Substitutions in a minibinder against a nuclear transport factor 2 family protein

The target was a nuclear transport factor 2 family protein from Betaproteobacteria: MPSPEQVVQAQLDAYNARDLDALLACYAADACMYAYPATLVAQGHAAIRERMRLRFAEPDLHAELRRRVVLGEVVIDDEIVTRNFPEGRGTQAMTMIYRVADGRIIDASVIAGTPVLDER

The starting minibinder was: MIEEEYEELKEIAKKFGFESKVESLDEATGEAAKQSLISLFYYQALEKGMPKEEALEIVRRMVRVFGVDPDIIDELKSMSPEELRRIFNF

Co-folded model of the target and the binder:
Amino acid sequence: MPSPEQVVQAQLDAYNARDLDALLACYAADACMYAYPATLVAQGHAAIRERMRLRFAEPDLHAELRRRVVLGEVVIDDEIVTRNFPEGRGTQAMTMIYRVADGRIIDASVIAGTPVLDER
Amino acid sequence: MIEEEYEELKEIAKKFGFESKVESLDEATGEAAKQSLISLFYYQALEKGMPKEEALEIVRRMVRVFGVDPDIIDELKSMSPEELRRIFNF
């Protein structure tokens, strides 16, 4: 059974590979995604898949891990993500808070920073 | 009746390019999963430039077809574009 850190790393690798099947395999069947602190944005594989289809359509999508904290079953990733916003390409700082149980992510909470657009 | 509405919804989904949302609603179990999919559809439809009333009509069809609590319709109608983006664009 993978450690919490191994599960979260696999999720990051799948995200950067735009591999939907590998990404969903990291999540429990009834996993929840939240906008921090508690606004539900997706529950279950079907909803998570549709959110990821939206992100994976972005041609420059890439999440760079800057720092990771592991506290038991909780993994916190400090990331900078390259995004294709309607206003143009840019970056967005994100703190991801994962709770892992039985080798699967059961909760993911996102604290999203203000996007910074690339210079034109 | 519901079968007819479901087939109409599938035809509309093909016309506007959201077939995967309907397939995902078929797969989803439970109220929260279905509500999160409907909310995501609404956000994406508005971001693509669909008029708000047209997007809400499709939301109403989804609510009827999938047996979702209709309160979500007024909740979504009351959200500003800024609120929707904050929740769904990360």

Every structure and binding verdict here was computed, not measured in an experiment.

Candidate 1 was E27Q/N89Y. The short version: far worse predicted binding than the starting design, which remained the incumbent. Neutral Q27 gave up the salt bridge from binder helix 2 to target R49. In helix 6, Y89 reached target F85, P86 and E87 but lost the asparagine's hydrogen bond to R55. Either substitution could have been responsible.

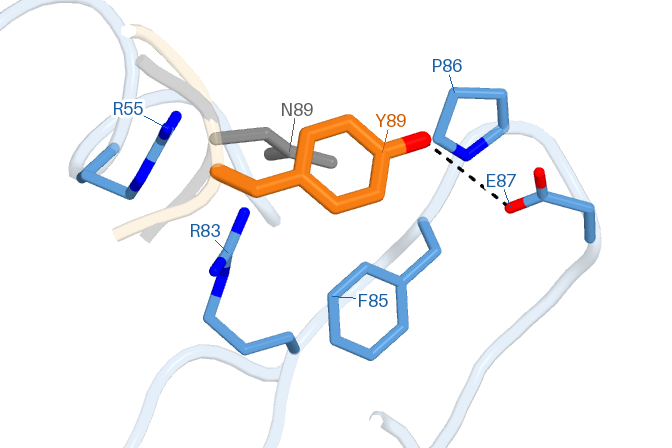
N89Y, with the old side chain gray, the new one orange, and target R55, R83, F85, P86 and E87 blue. In every panel, a dashed line is a polar contact in that particular model; only those that persist from model to model count as bonds in the text.

For predicted binding, candidate 2, A33Q/Y43R/R85E/F90V, was very harmful. It could not be placed reliably on the target. Binder R85 had paired with target E87, and F90 had rested against target A35, V41, M94 and V110. Charge reversal at 85 may have caused repulsion, but the four substitutions could not be separated.

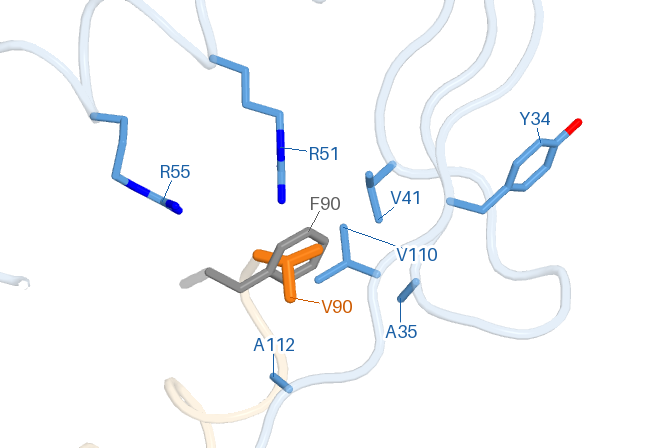
F90V with target A35, V41, R51, R55 and V110.

It seemed from the models that candidate 3, K21A/A32K/L37I/E47Q, bound more strongly than the incumbent, and all four substitutions were carried forward. A21 surrendered a salt bridge to target E50, while I37 kept target A46 and A47 but let go of E50. The longer K32 reached target L40 as well as Q43, and Q47 settled against target P86. The added packing may have outweighed the lost charge pair.

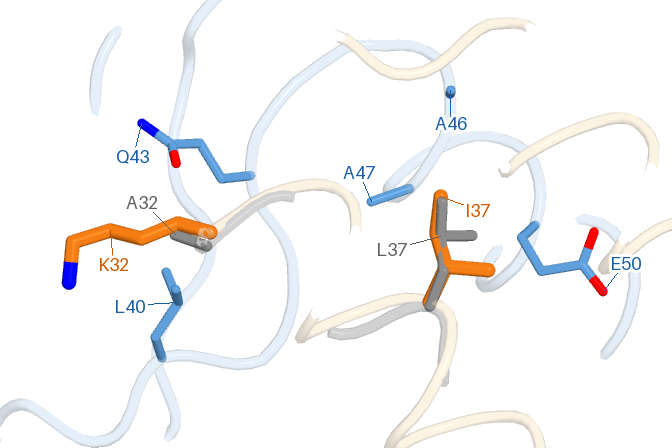
L37I and A32K with target L40, Q43, A46, A47 and E50.

Assessed candidate 4, Y43A/F90T; it was predicted to outperform the incumbent and replaced it. Binder position 43 had no lasting contact before or after. The small T90 kept target A35, V41 and V110 while shedding the ring's other contacts, and binder R86 gained a hydrogen bond to the backbone of target Y36. A smaller terminal residue may have let helix 6 sit differently, though Y43A could also have contributed.

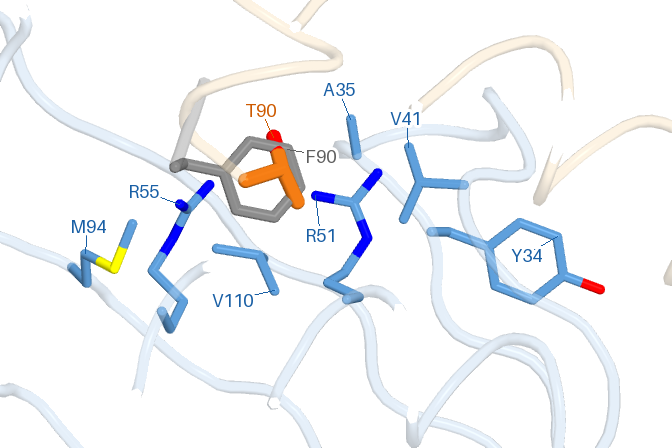
F90T with target A35, V41, M94 and V110.

The short version for candidate 5, S20A/L40Y/R85L/T90S: much weaker predicted binding. A20 lacked the hydroxyl that had bonded to target E50, and binder A21 and S24 lost their bonds to it too. S90, a methyl group short of threonine, made backbone hydrogen bonds but left target A35, V41 and V110. Binder Y40 kept the leucine's partners and position 85 stayed disengaged, so suspicion fell mainly on 20 and 90.

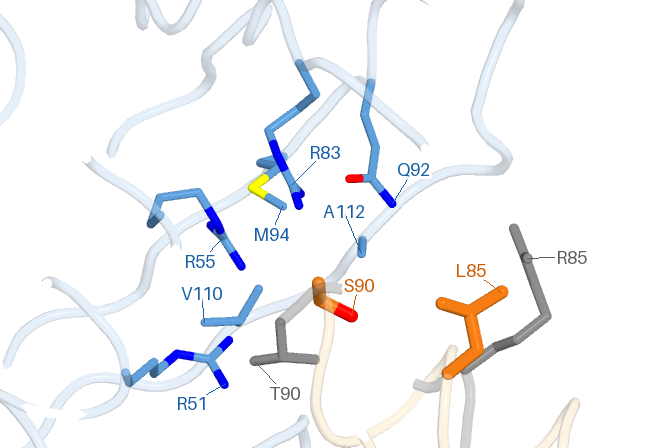
T90S and R85L with target R51, R55, R83 and V110.

For modelled binding, candidate 6, S24A/Q44T, was beneficial, and it became the incumbent. A24 still lay against target E50, without the serine's hydrogen bond, and T44 only grazed target L54. Binder R86 also lost its bond to target Y36. These losses did not explain the gain, although alanine's preference for helices may have steadied helix 2.

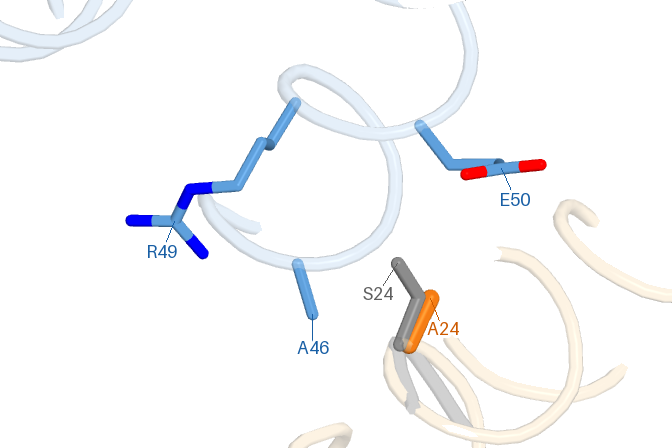
S24A with target A46, R49 and E50.

Candidate 7, S20E/A24G/K32F/N89I, seemed in the models to bind far less strongly than the incumbent. E20 lost the hydrogen bond to target E50 and put a like charge nearby, while I89 traded target R83 and F85 for A35 and A112. F32 still touched target L40. Glycine may also have loosened helix 2, where binder E27 lost its salt bridge.

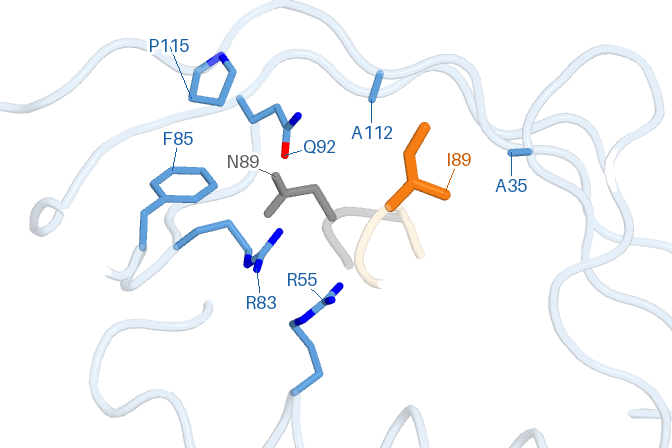
N89I with target A35, R83, F85 and A112.

Assessed candidate 8, K32I/I87W; it was predicted to fall far short of the incumbent. I32 touched target L40 and Q43, and W87 added contact with target V41 and a hydrogen bond to the L40 backbone. Binder F88, however, came away from target P86. The contacts offered no clear cause, and the new ones did not translate into a better design.

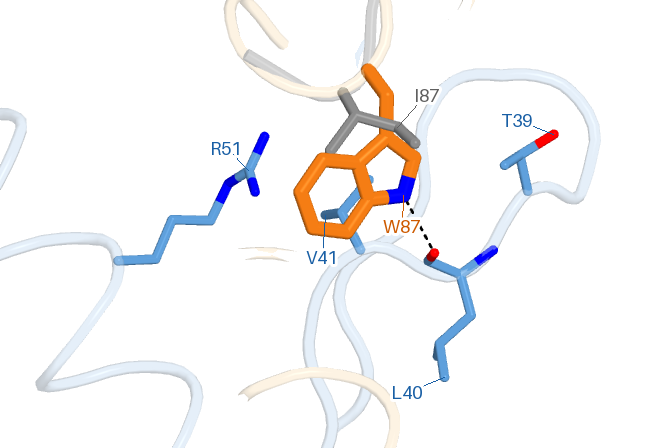
I87W with target T39, L40, V41 and R51.

The short version for candidate 9, A28W/L40N/R86K/F88S: binding was expected to be far worse. No dependable complex emerged. Binder L40 had lain across target E50, R51 and L54, and binder F88 against target P86. Small polar replacements plausibly removed useful nonpolar surface, though the other two substitutions could not be cleared.

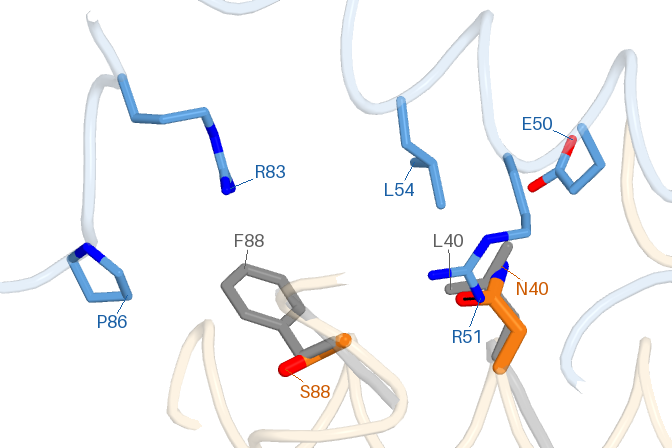
L40N and F88S with target E50, R51, L54 and P86.

For expected binding, candidate 10, K32S/N89Y, was harmful. The short S32 only brushed target L40. Y89 kept target F85 and added P115, E87 and Q92, but lost the hydrogen bond to R83. Tyrosine had now appeared at 89 in two poorer designs, hinting that the compact amide suited this site better, although neither design isolated it.

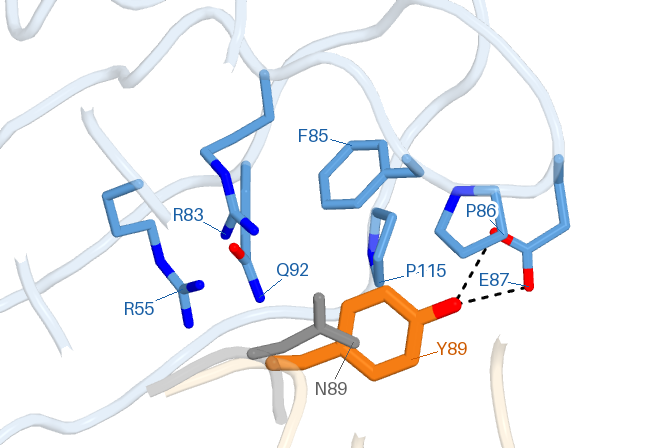
N89Y with target R83, F85, E87, Q92 and P115.

It appeared from the prediction that candidate 11, E27T/I87M, bound less strongly than the incumbent. T27 stayed against target A46 but had no charge to pair with R49. M87 preserved the hydrogen bond to target R51, which used the binder's backbone, while neighboring F88 left target P86. The missing salt bridge was a plausible cost.

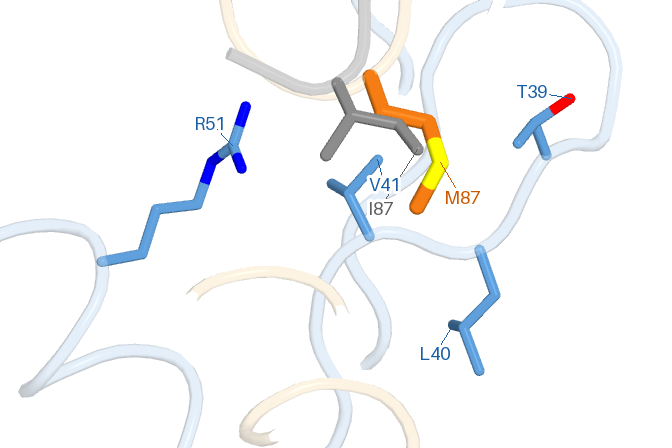
I87M with target T39, L40, V41 and R51.

Assessed candidate 12, A21I/T90V; its computed binding was far below the incumbent's. I21 lost the backbone hydrogen bond to target E50, and binder S20 slipped off target R53. V90 touched target A35 and V110 just as the similarly shaped threonine had. Bulk at 21 or the missing hydroxyl at 90 may have mattered, but the contact changes were small for so large a drop.

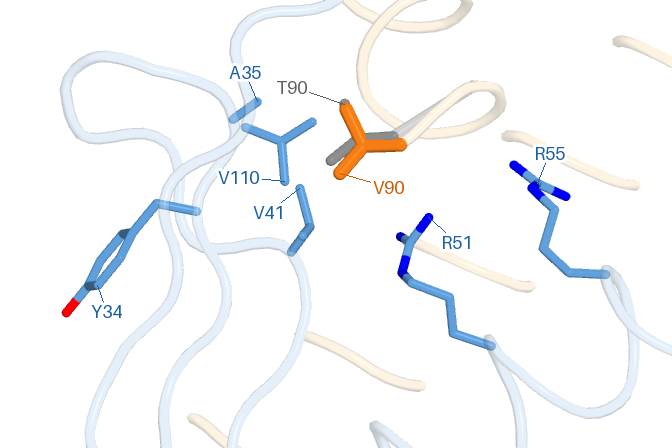
T90V with target A35, V41, R51 and V110.

The short version for candidate 13, A33L/L40K: much worse modelled binding. The binder found no convincing position. Its L40 had sat against target R51 and L54, an unwelcoming place for a positive charge. Its A33 had been close enough to target Q43 for a backbone hydrogen bond, so leucine may have crowded that spot.

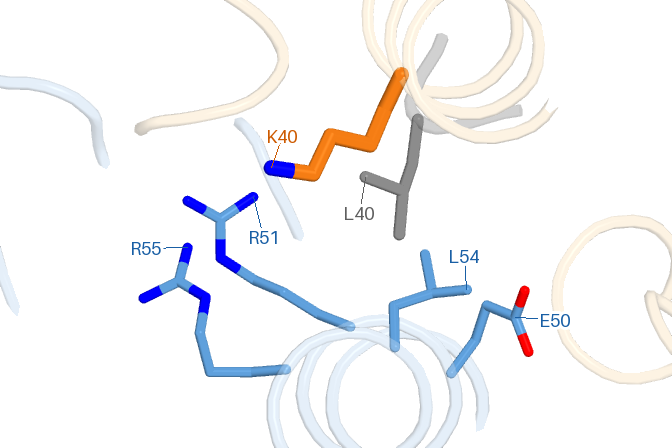
L40K with target E50, R51, L54 and R55.

For predicted binding, candidate 14, K32A/T90F, was very harmful. A32 largely withdrew from target L40. The restored F90 reached a broad patch including target M33, M52, M96 and V110, but binder N89 lost target R83 and F85, and binder F88 lost target P86. Burying the ring may have pulled its neighbors out of place, though the lysine's removal could also explain the result.

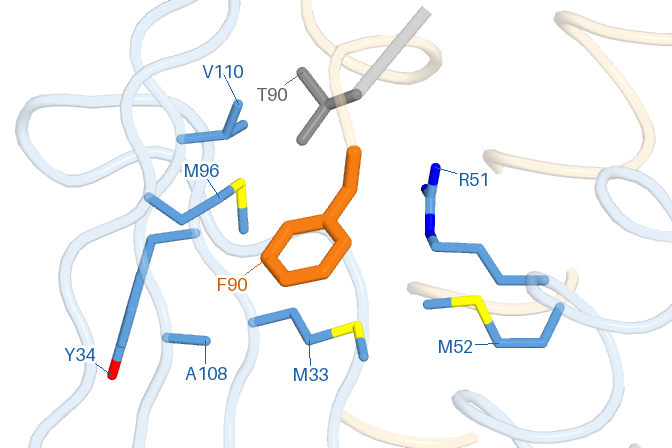
T90F with target M33, M52, M96, A108 and V110.

Candidate 15, A21L/K32E, seemed by computation to bind much less strongly than the incumbent. L21 leaned on target E50, and E32 hydrogen-bonded to the backbone of target L40. Meanwhile binder S20, A24 and E27 lost their respective contacts with target R53, E50 and R49. This suggested that helix 2 had shifted, perhaps to accommodate the leucine.

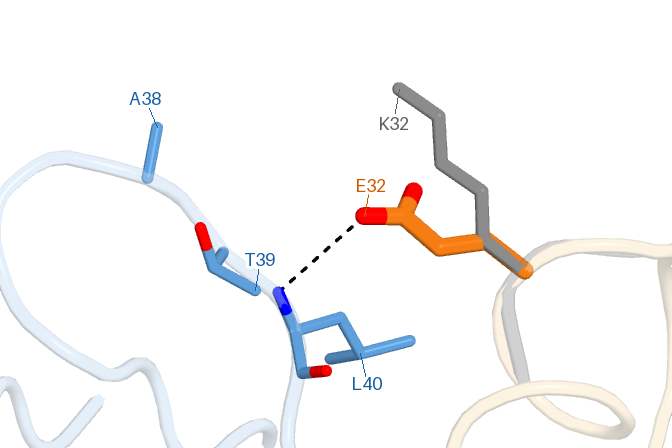
K32E with target A38, T39 and L40, the old binder laid onto the new pose.

Assessed candidate 16, I37V/Q47M; it was predicted to perform like the incumbent and was not kept. V37, also branched and nonpolar, preserved the contact with target A47, and M47 rested on target P86. Binder A21 lost its backbone bond to target E50 while binder R86 regained its bond to target Y36, so the former did not look essential.

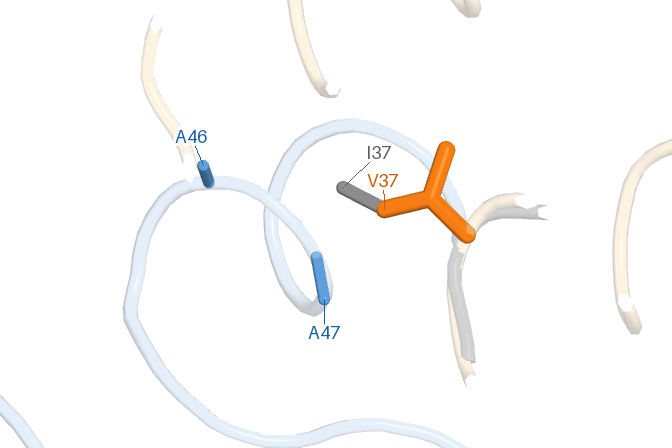
I37V with target A46 and A47.

The short version for candidate 17, A21H/I87E: binding was predicted to be far weaker. H21 hydrogen-bonded to target E50, and the new glutamate to target T39. However, binder position 87 lost its backbone bond to target R51, F88 left target P86, and N89 released target R83. The added polar contacts apparently could not make up for a disturbed helix 6.

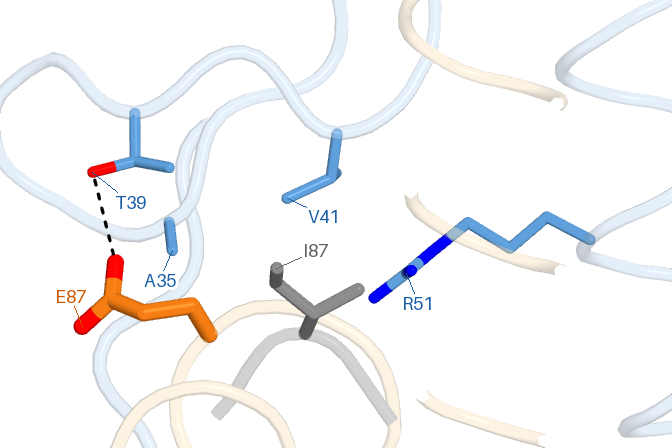
I87E with target A35, T39, V41 and R51.

For modelled binding, candidate 18, E27V/T90D, was harmful. V27 lost the salt bridge to target R49 and scarcely reached A46. D90 gained a backbone bond to target R51 and kept A35 but left V110, consistent with a carboxylate fitting poorly against a nonpolar patch.

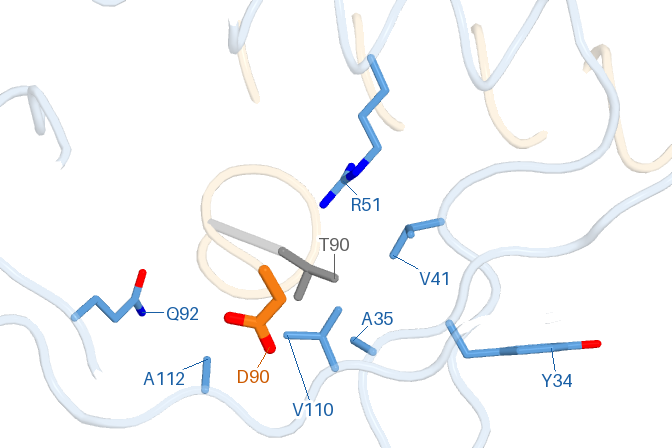
T90D with target A35, V41, R51 and V110.

It seemed from the models that candidate 19, I37K/F88R, bound far less strongly than the incumbent. No trustworthy arrangement was found. Binder I37 and F88 had covered target A47 and P86. Both substitutions put long cationic side chains at nonpolar contacts on an arginine-rich surface, which may have repelled them.

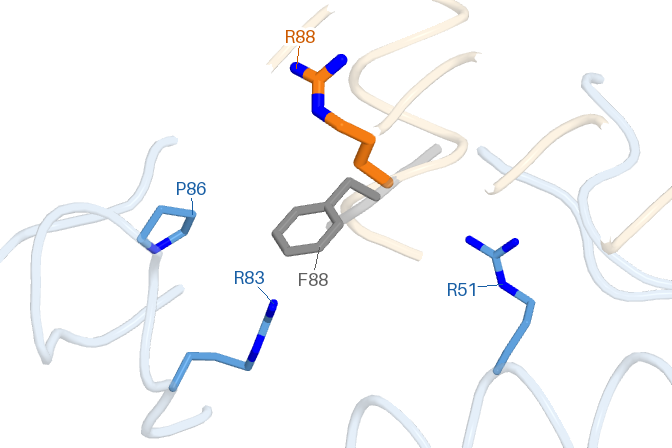
F88R with target R51, R83 and P86.

The best design overall was candidate 6, predicted to bind far better than the start. It carried K21A/S24A/A32K/L37I/Y43A/Q44T/E47Q/F90T: MIEEEYEELKEIAKKFGFESAVEALDEATGEKAKQSIISLFYATALQKGMPKEEALEIVRRMVRVFGVDPDIIDELKSMSPEELRRIFNT

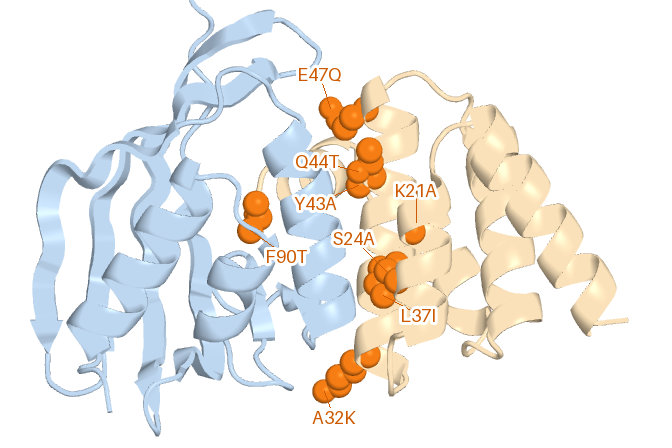
The final complex, with the target pale blue, the binder pale orange, and side chains that differ from the start as orange spheres.

The predictions favored a binder that held the target helix spanning A46 to R55 and extended its own C-terminus to the nearby strands. Because substitutions always came in groups, each positional preference remained an inference. On binder helix 2, the favored pattern was small residues facing target E50 (S20, A21 and A24), with E27 paired to target R49. Every candidate that lost this salt bridge fared worse. On helix 3, it was K32 reaching target L40, isoleucine or valine at 37 against target A47, and leucine at 40 across target E50, R51 and L54.

At the binder's C-terminus, the predictions favored nonpolar I87 and F88 with their backbones bonded to target R51 and R55, the amide of N89 at target R83, and a compact threonine at 90 on target A35 and V110. They argued against bulk at binder position 21, a charge at 37, polar or charged replacements at 40 and 88, and larger side chains that gained contacts of their own while their neighbors lost theirs.